Variants of a minibinder against ribosome-binding factor A

The target was ribosome-binding factor A from Gammaproteobacteria.

Target sequence: MTQARTQRLESEIQRALATLIARELKDPRVGNVTITAVSIAADMATARVFFTPFASQHTPHEVRSGLTHAAGFLRGELGRRLALRYAPRLEFVFDESVEDAARLTSLINRAVAGAPAGAGATASQPAPGADPGPPETGAGPPGRCNP

Starting binder sequence: GYLEYYIPMGKITYRVRIEVRDGAVRIYVDGREVARLKVTGDILIQLIVTKNHIVVNVFDKDRRETLTFTLTTDDDGNILFAFPIYKKLPPQ

Here is the predicted structure of the unmutated complex.
């Protein structure tokens, strides 16, 4: 399979899994997860699915356990949605690079709850989740602090 | 208020703007609104950039609603997919 075909398939898997996880999984451990990469093994037998939790009250280990519990279901749905003759097995991997590389994320901005006066909400930067960090070199630049 | 990022993806640079305005978080790519989430409470916004993905996550704590906007590119930066996903999170 060419690099371009592999890359497209990985992207299609990422999109399909993101949708399936958001809409079809009811396991509260999973919550909202972001798929940050999909890597298909050369033999097409296994896909490593890198994820990071967002807005989760569960540990990354608990989130991974929930995803792994659903892996058979997700594999079946993936095969159907992408019309794959042989859907790869799914291995979920917590993407520590998002937290350890301290990706620049926006700070929490508090919108004024329930009031139209919230239209005058803060000009401050949106807050990152619990894990703000320094700029990551492999990602795009942080907001226009680098002209 | 807003945040604005210029994100190089391969050979193409995308201008990503995230505004909190008129009771909503609004996400723009190159001046075009691509997603929005109505918000009333405390919000959490996260930007993730990888080799082939730009992801904007938004969570409204009071409504327990999330928006995830994903822009996926090939290695040259051409868009393969761009899509929002909305989810209501279960009670805590």
């Amino acid at each position: 399979m060419t690099q371009a075909r592999t890359q497209r398939l990985e992207s299609e898997i990422q999109r399909a899994l993101a949708t399936l996880i958001a809409r079809e999984l009811k396991d509260p451990r999973v919550g909202n997860v972001t798929i940050t990469a999909v890597s298909i093994a050369a033999d097409m037998a296994t896909a490593r699915v890198f994820f990071t939790p967002f807005a989760s009250q569960h540990t990354p280990h608990e989130v991974r356990s929930g995803l792994t519990h659903a892996a058979g279901f997700l594999r079946g749905e993936l095969g159907r949605r992408l019309a794959l003759r042989y859907a790869p097995r799914l291995e979920f991997v917590f993407d520590e690079s998002v937290e350890d590389a301290a990706r620049l994320t926006s700070l929490i901005n508090r919108a004024v709850a329930g009031a139209p006066a919230g239209a005058g909400a803060t000009a401050s930067q949106p807050a990152p989740g619990a894990d703000p960090g320094p700029p990551e070199t492999g990602a795009g630049p942080p907001g226009r602090c680098n002209p | 208020g807003y945040l604005e990022y210029y994100i190089p993806m391969g050979k193409i640079t995308y201008r990503v703007r995230i505004e909190v305005r008129d009771g909503a978080v609004r996400i723009y790519v190159d001046g075009r609104e691509v997603a929005r989430l109505k918000v009333t409470g405390d919000i959490l916004i996260q930007l993730i950039v990888t080799k082939n993905h730009i992801v904007v996550n938004v969570f409204d704590k009071d409504r327990r609603e999330t928006l995830t906007f994903t822009l996926t590119t090939d290695d040259d930066g051409n868009i393969l997919f761009a899509f929002p996903i909305y989810k209501k999170l279960p009670p805590q």

Every structure and outcome described here was computed, and none was measured.

1. The variant carrying Y5W and V55I ranked higher than the starting design and became the template, the best design so far and the base for further mutations. Binder Val55, in strand 6, had rested against target Thr34, and the longer Ile55 reached Thr36 as well. Binder Tyr5 had grazed target Ser106, whereas Trp5 made no stable contact. Fuller packing at position 55 was the likelier cause, although the mutations came together and the pose shifted.

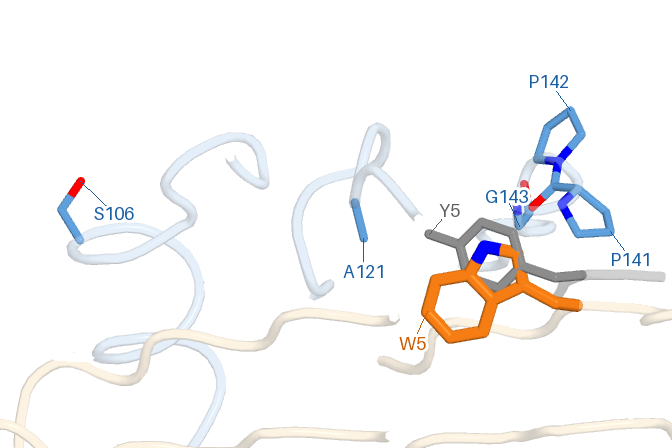
Y5W with target Ser106 and Pro141, showing the old side chain in gray, the new one in orange and target residues in blue. In every panel, a dashed line is a polar contact in that particular model; a bond that most other predictions lack is treated as absent in the text.

2. G41D had a negative predicted effect. The binder's loop glycine had no stable target contact, and Asp41 only brushed target Asn109, while binder Thr66 lost its packing on target Phe54. The loop may have given up glycine's conformational freedom for little in return.

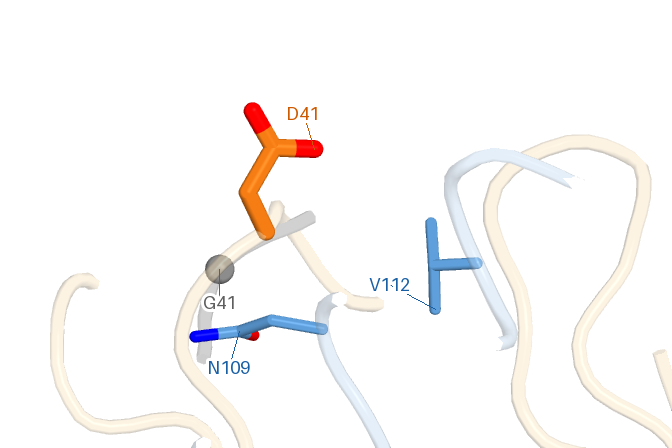
G41D with target Asn109 and Val112.

3. Combining I43Y with I85S gave a lower-ranked variant. Binder Ile43 had lightly touched target Ile108, Asn109 and Val112, and Tyr43 settled against Arg110. In strand 8, Ile85 had packed against target Ala18, but the small, polar Ser85 only skimmed that helix. Losing this nonpolar contact plausibly outweighed the new ones, though neither mutation was tested alone.

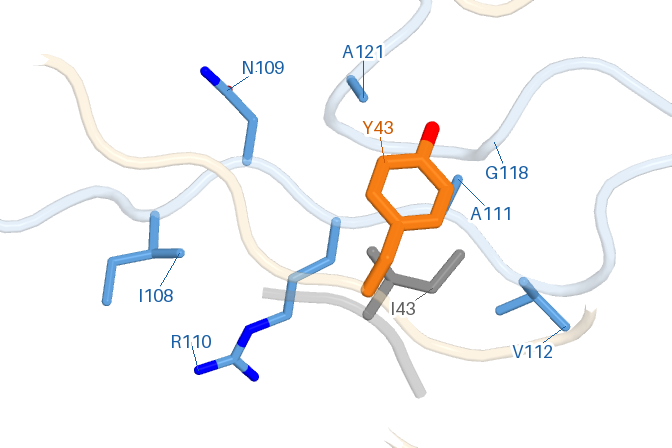
I43Y with target Ile108, Asn109, Arg110 and Val112.

4. With L44W and Q46I, the design ranked far lower. Binder Leu44 and Gln46 had both leaned on target Phe54. Ile46 kept that contact and added Leu104, but Trp44 lay against Ala55 and Ile108 instead, and binder Thr66 lost its hydrogen bond and packing with target Asn32. The bulky indole may have fitted poorly beside Phe54, although the loss of the glutamine amide could also have mattered.

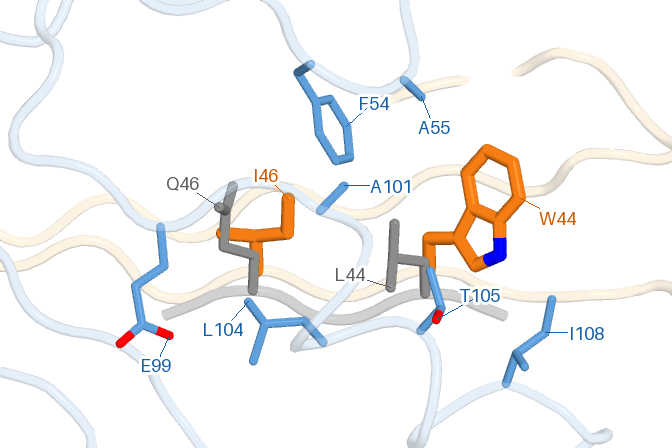
L44W and Q46I with target Phe54, Ala55, Leu104 and Ile108.

5. The predicted effect of M9I with H53N was positive, and both entered the template. Binder position 9 made no stable target contact before or after. His53 had packed against target Gln14, whereas Asn53 hydrogen-bonded to Gln14 and to the backbone of Thr36. Binder Leu80 also gained packing on target Ser11. A compact amide, able to donate and accept hydrogen bonds, appeared to suit this polar site, but its share of the gain was not isolated.

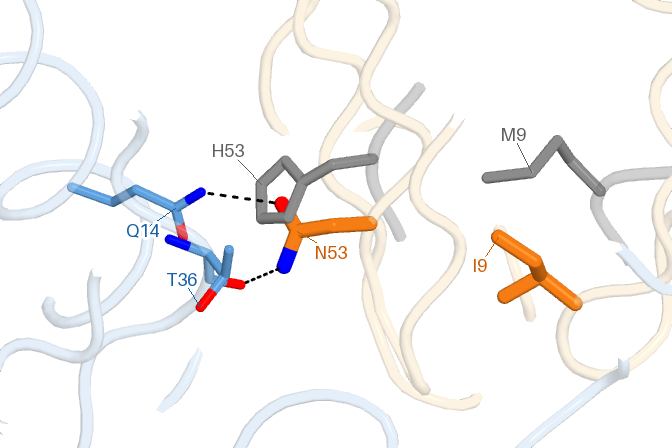
H53N and M9I with target Gln14 and Thr36.

6. T68Y ranked far lower than the template. Binder Thr68, in strand 7, had only grazed target Thr34. Tyr68 packed against Ala18 and Thr34 and hydrogen-bonded to the backbone of Ile35. These added contacts did not explain the drop; possibly the large ring could be accommodated only in a less favorable pose.

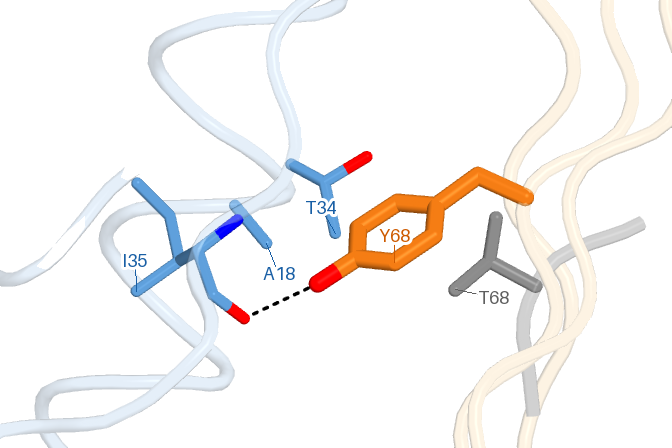
T68Y with target Ala18, Thr34 and Ile35.

7. Y6F together with I43R left the ranking about the same, and neither was kept. Binder position 6 had no stable target contact as either residue. Ile43 had none in this template, and Arg43 merely brushed target Asn109 and Ala113. Changes elsewhere, including a new backbone hydrogen bond between binder Ile45 and target Asn109, brought no net benefit.

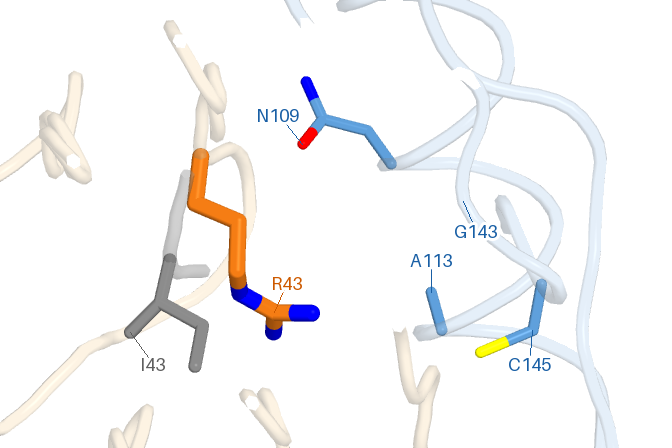
I43R with target Asn109 and Ala113.

8. L3I with I43W had an essentially neutral predicted effect. Neither of the original binder residues engaged the target steadily, nor did Ile3, and Trp43 made only glancing contact with target Pro116. A large aromatic side chain seemed to offer little without a surface to bury it against.

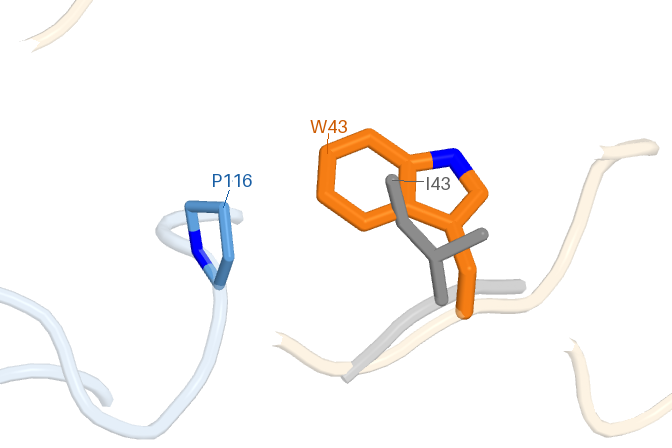
I43W with target Pro116, the old binder superimposed on the new pose.

9. The variant with L47M and F59M ranked lower. Binder Met47 reached target Ala123, where Leu47 had had no stable partner. Phe59 had covered target Phe54 and Ala55, but Met59 held only Phe54, and binder Thr66 lost its hydrogen bond to target Asn32 and its packing on Phe54. A flexible methionine may have replaced the flat ring poorly, although L47M could have shared the cost.

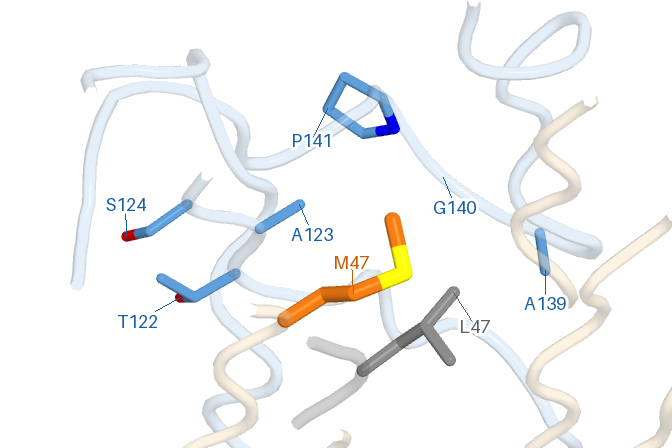
L47M with target Thr122, Ala123 and Ser124.

10. The reversion W5Y ranked about level with the template, which kept tryptophan. Binder Trp5 had lain against target Pro141 in this template, while Tyr5 grazed Asn109. The indifference to this exchange suggested that V55I had supplied the gain in variant 1.

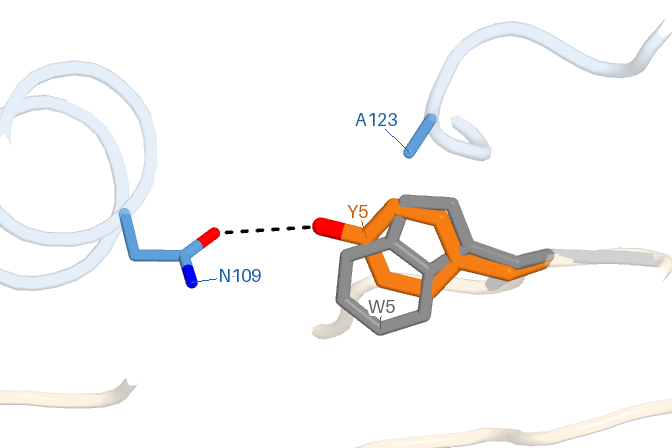
W5Y with target Asn109 and Ala123, the old binder superimposed on the new pose.

11. Pairing L44F with F59M had a negative predicted effect. Binder Phe44 packed against target Arg103, abandoning the Phe54 contact made by Leu44. This time Met59 retained both Phe54 and Ala55. As in variant 4, an aromatic residue at position 44 left Phe54, which suggested that leucine fitted better. However, F59M had also appeared in the lower-ranked variant 9, so either mutation could have been responsible.

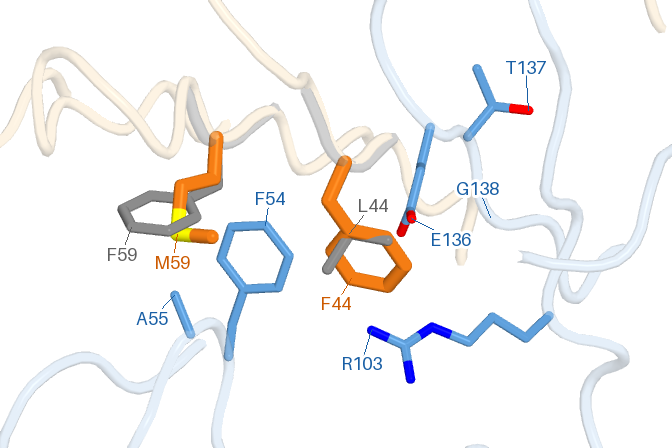
L44F and F59M with target Phe54, Ala55 and Arg103, the old binder superimposed on the new pose.

12. F81D ranked higher and was carried into the template. Binder Phe81 had lain across target Ser11, Glu12 and Arg15, a polar helix face, whereas Asp81 formed a salt bridge with Arg15. In the shifted pose, binder Thr50 hydrogen-bonded to the backbone of target Thr36, binder Thr72 bonded to target Ser11, and binder Asn57 packed against target Thr34. Binder Thr66 lost its Asn32 hydrogen bond and Phe54 packing. A short carboxylate probably complemented the arginine better than a hydrophobic ring did.

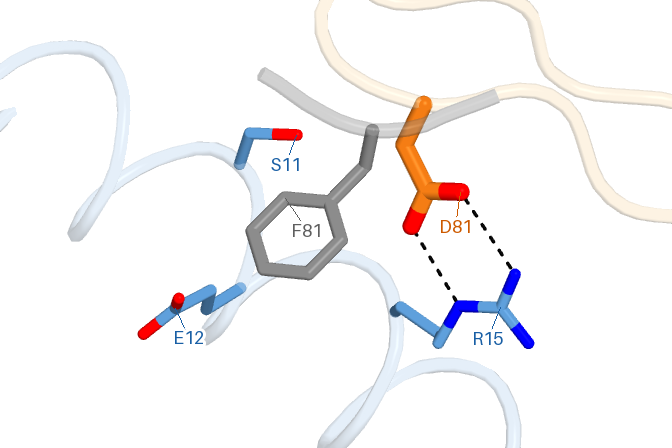
F81D with target Ser11, Glu12 and Arg15.

13. F83E moved the design lower in the ranking. Binder Phe83 had packed against target Arg15, and Glu83 kept that contact while adding a salt bridge. However, the Thr50 and Thr72 hydrogen bonds and the Asn57 packing that the binder had just gained all disappeared. With Asp81 already paired to Arg15, another acid may have added too little to offset the altered pose.

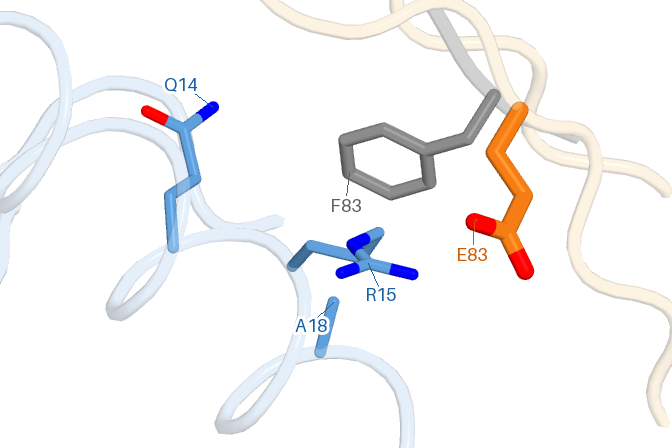
F83E with target Gln14, Arg15 and Ala18.

14. I48T with F83W made no appreciable difference to the rank and was not adopted. Binder Ile48 had rested on target Thr36, while Thr48 met Val98. Trp83 preserved the Arg15 packing of Phe83 and extended to Gln14, but binder Asn57 lost its packing on target Thr34. Either aromatic ring seemed acceptable beside the arginine, unless the mutations had offsetting effects.

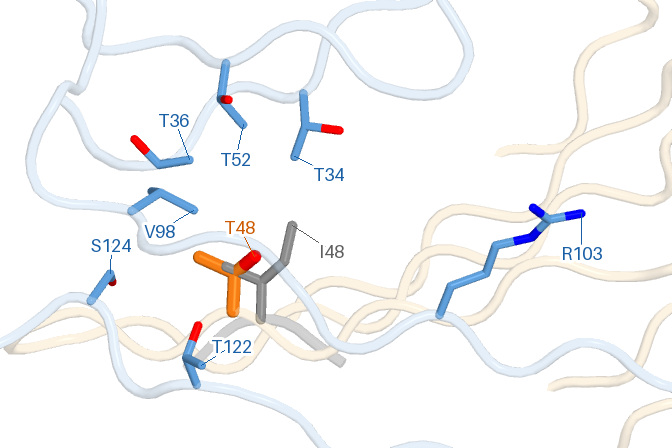
I48T with target Thr34, Thr36 and Val98.

15. For W5N with V20S, the predicted effect was negligible, and the template stood. Neither binder position held a stable target contact before or after mutation. This agreed with variant 10, in which Trp5 had also appeared dispensable.

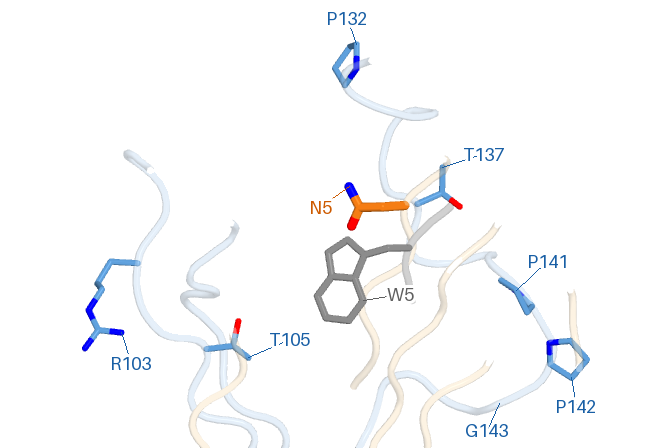
W5N with target Arg103, Thr105 and Pro141.

16. D42K combined with D81Y ranked lower. Binder Tyr81 returned to the packing on target Ser11, Glu12 and Arg15 seen with phenylalanine. The salt bridge was lost, along with the binder's Thr50, Asn57 and Thr72 gains from variant 12. Asp42 had lightly touched target Ile108, Asn109 and Arg110, and Lys42 grazed only Arg110. Removing the acid at position 81 was the likelier cause, though placing a positive charge near Arg110 may have contributed.

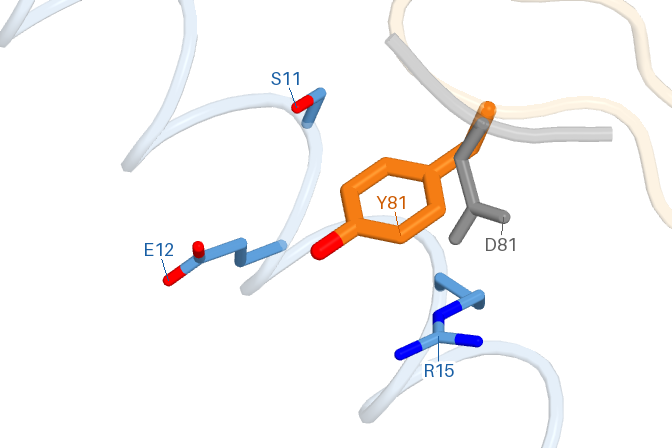
D81Y with target Ser11, Glu12 and Arg15.

17. The variant bearing Y2R and N53S ranked about the same as the template and did not replace it. Binder position 2 had no stable target contact in either form. Ser53 kept the hydrogen bond that Asn53 had made to the backbone of target Thr36 but lost the one to Gln14, and binder Thr50 lost its own bond to Thr36. A small polar residue at position 53 that reached the target backbone therefore appeared sufficient.

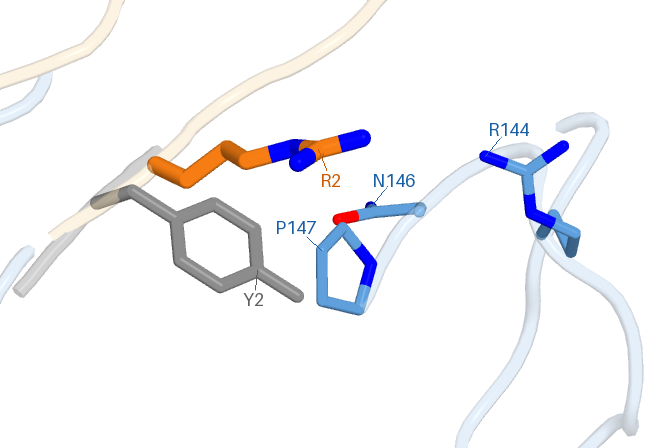
Y2R with target Arg144, Asn146 and Pro147.

Variant 12 was the best design overall. It carried Y5W, M9I, H53N, V55I and F81D, ranked far higher than the starting design, and had a confidently predicted interface.

Final binder sequence: GYLEWYIPIGKITYRVRIEVRDGAVRIYVDGREVARLKVTGDILIQLIVTKNNIIVNVFDKDRRETLTFTLTTDDDGNILDAFPIYKKLPPQ

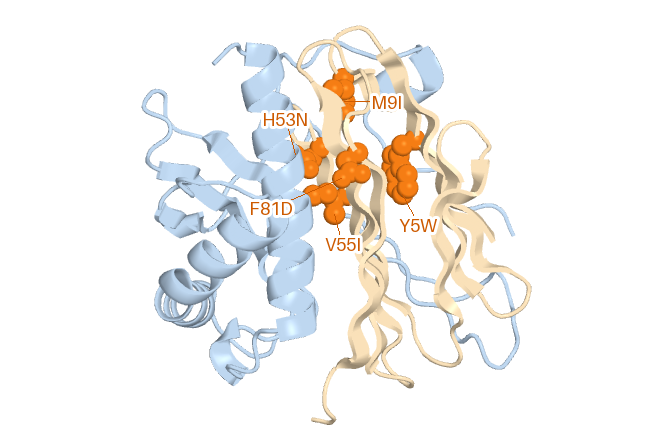
The final complex, with the target in pale blue, the binder in pale orange and side chains that differ from the start as orange spheres.

Taken together, the predictions favored a binder that presented strands 5 to 8 to the target. Against the helix bearing target Arg15, they favored aspartate at binder position 81, an aromatic ring at 83, and a nonpolar residue such as Ile85 over target Ala18. Along target Thr34 and Thr36, they favored isoleucine at binder position 55 and a small hydrogen-bonding side chain at 53, supported by Thr50 and Asn57. Around target Phe54, the preferred binder residues remained Leu44, Gln46 and Phe59, although these were changed only in paired mutations. In the final model, binder Ile43 and Ile45 paired through their backbones with target Ile108 and Ser106, and binder Thr72, Asp75 and Leu80 engaged the target's N-terminal helix.

The predictions disfavored tyrosine at binder position 68, aspartate in place of Gly41, and glutamate at 83 beside Asp81. Combinations containing an aromatic residue at 44, methionine at 59, tyrosine at 81 or serine at 85 also ranked lower, while mutations in strand 1 showed no clear effect of their own. Because the pose shifted in every variant, a new local contact was not enough to signal an improvement and had to be weighed against changes across the rest of the modelled interface.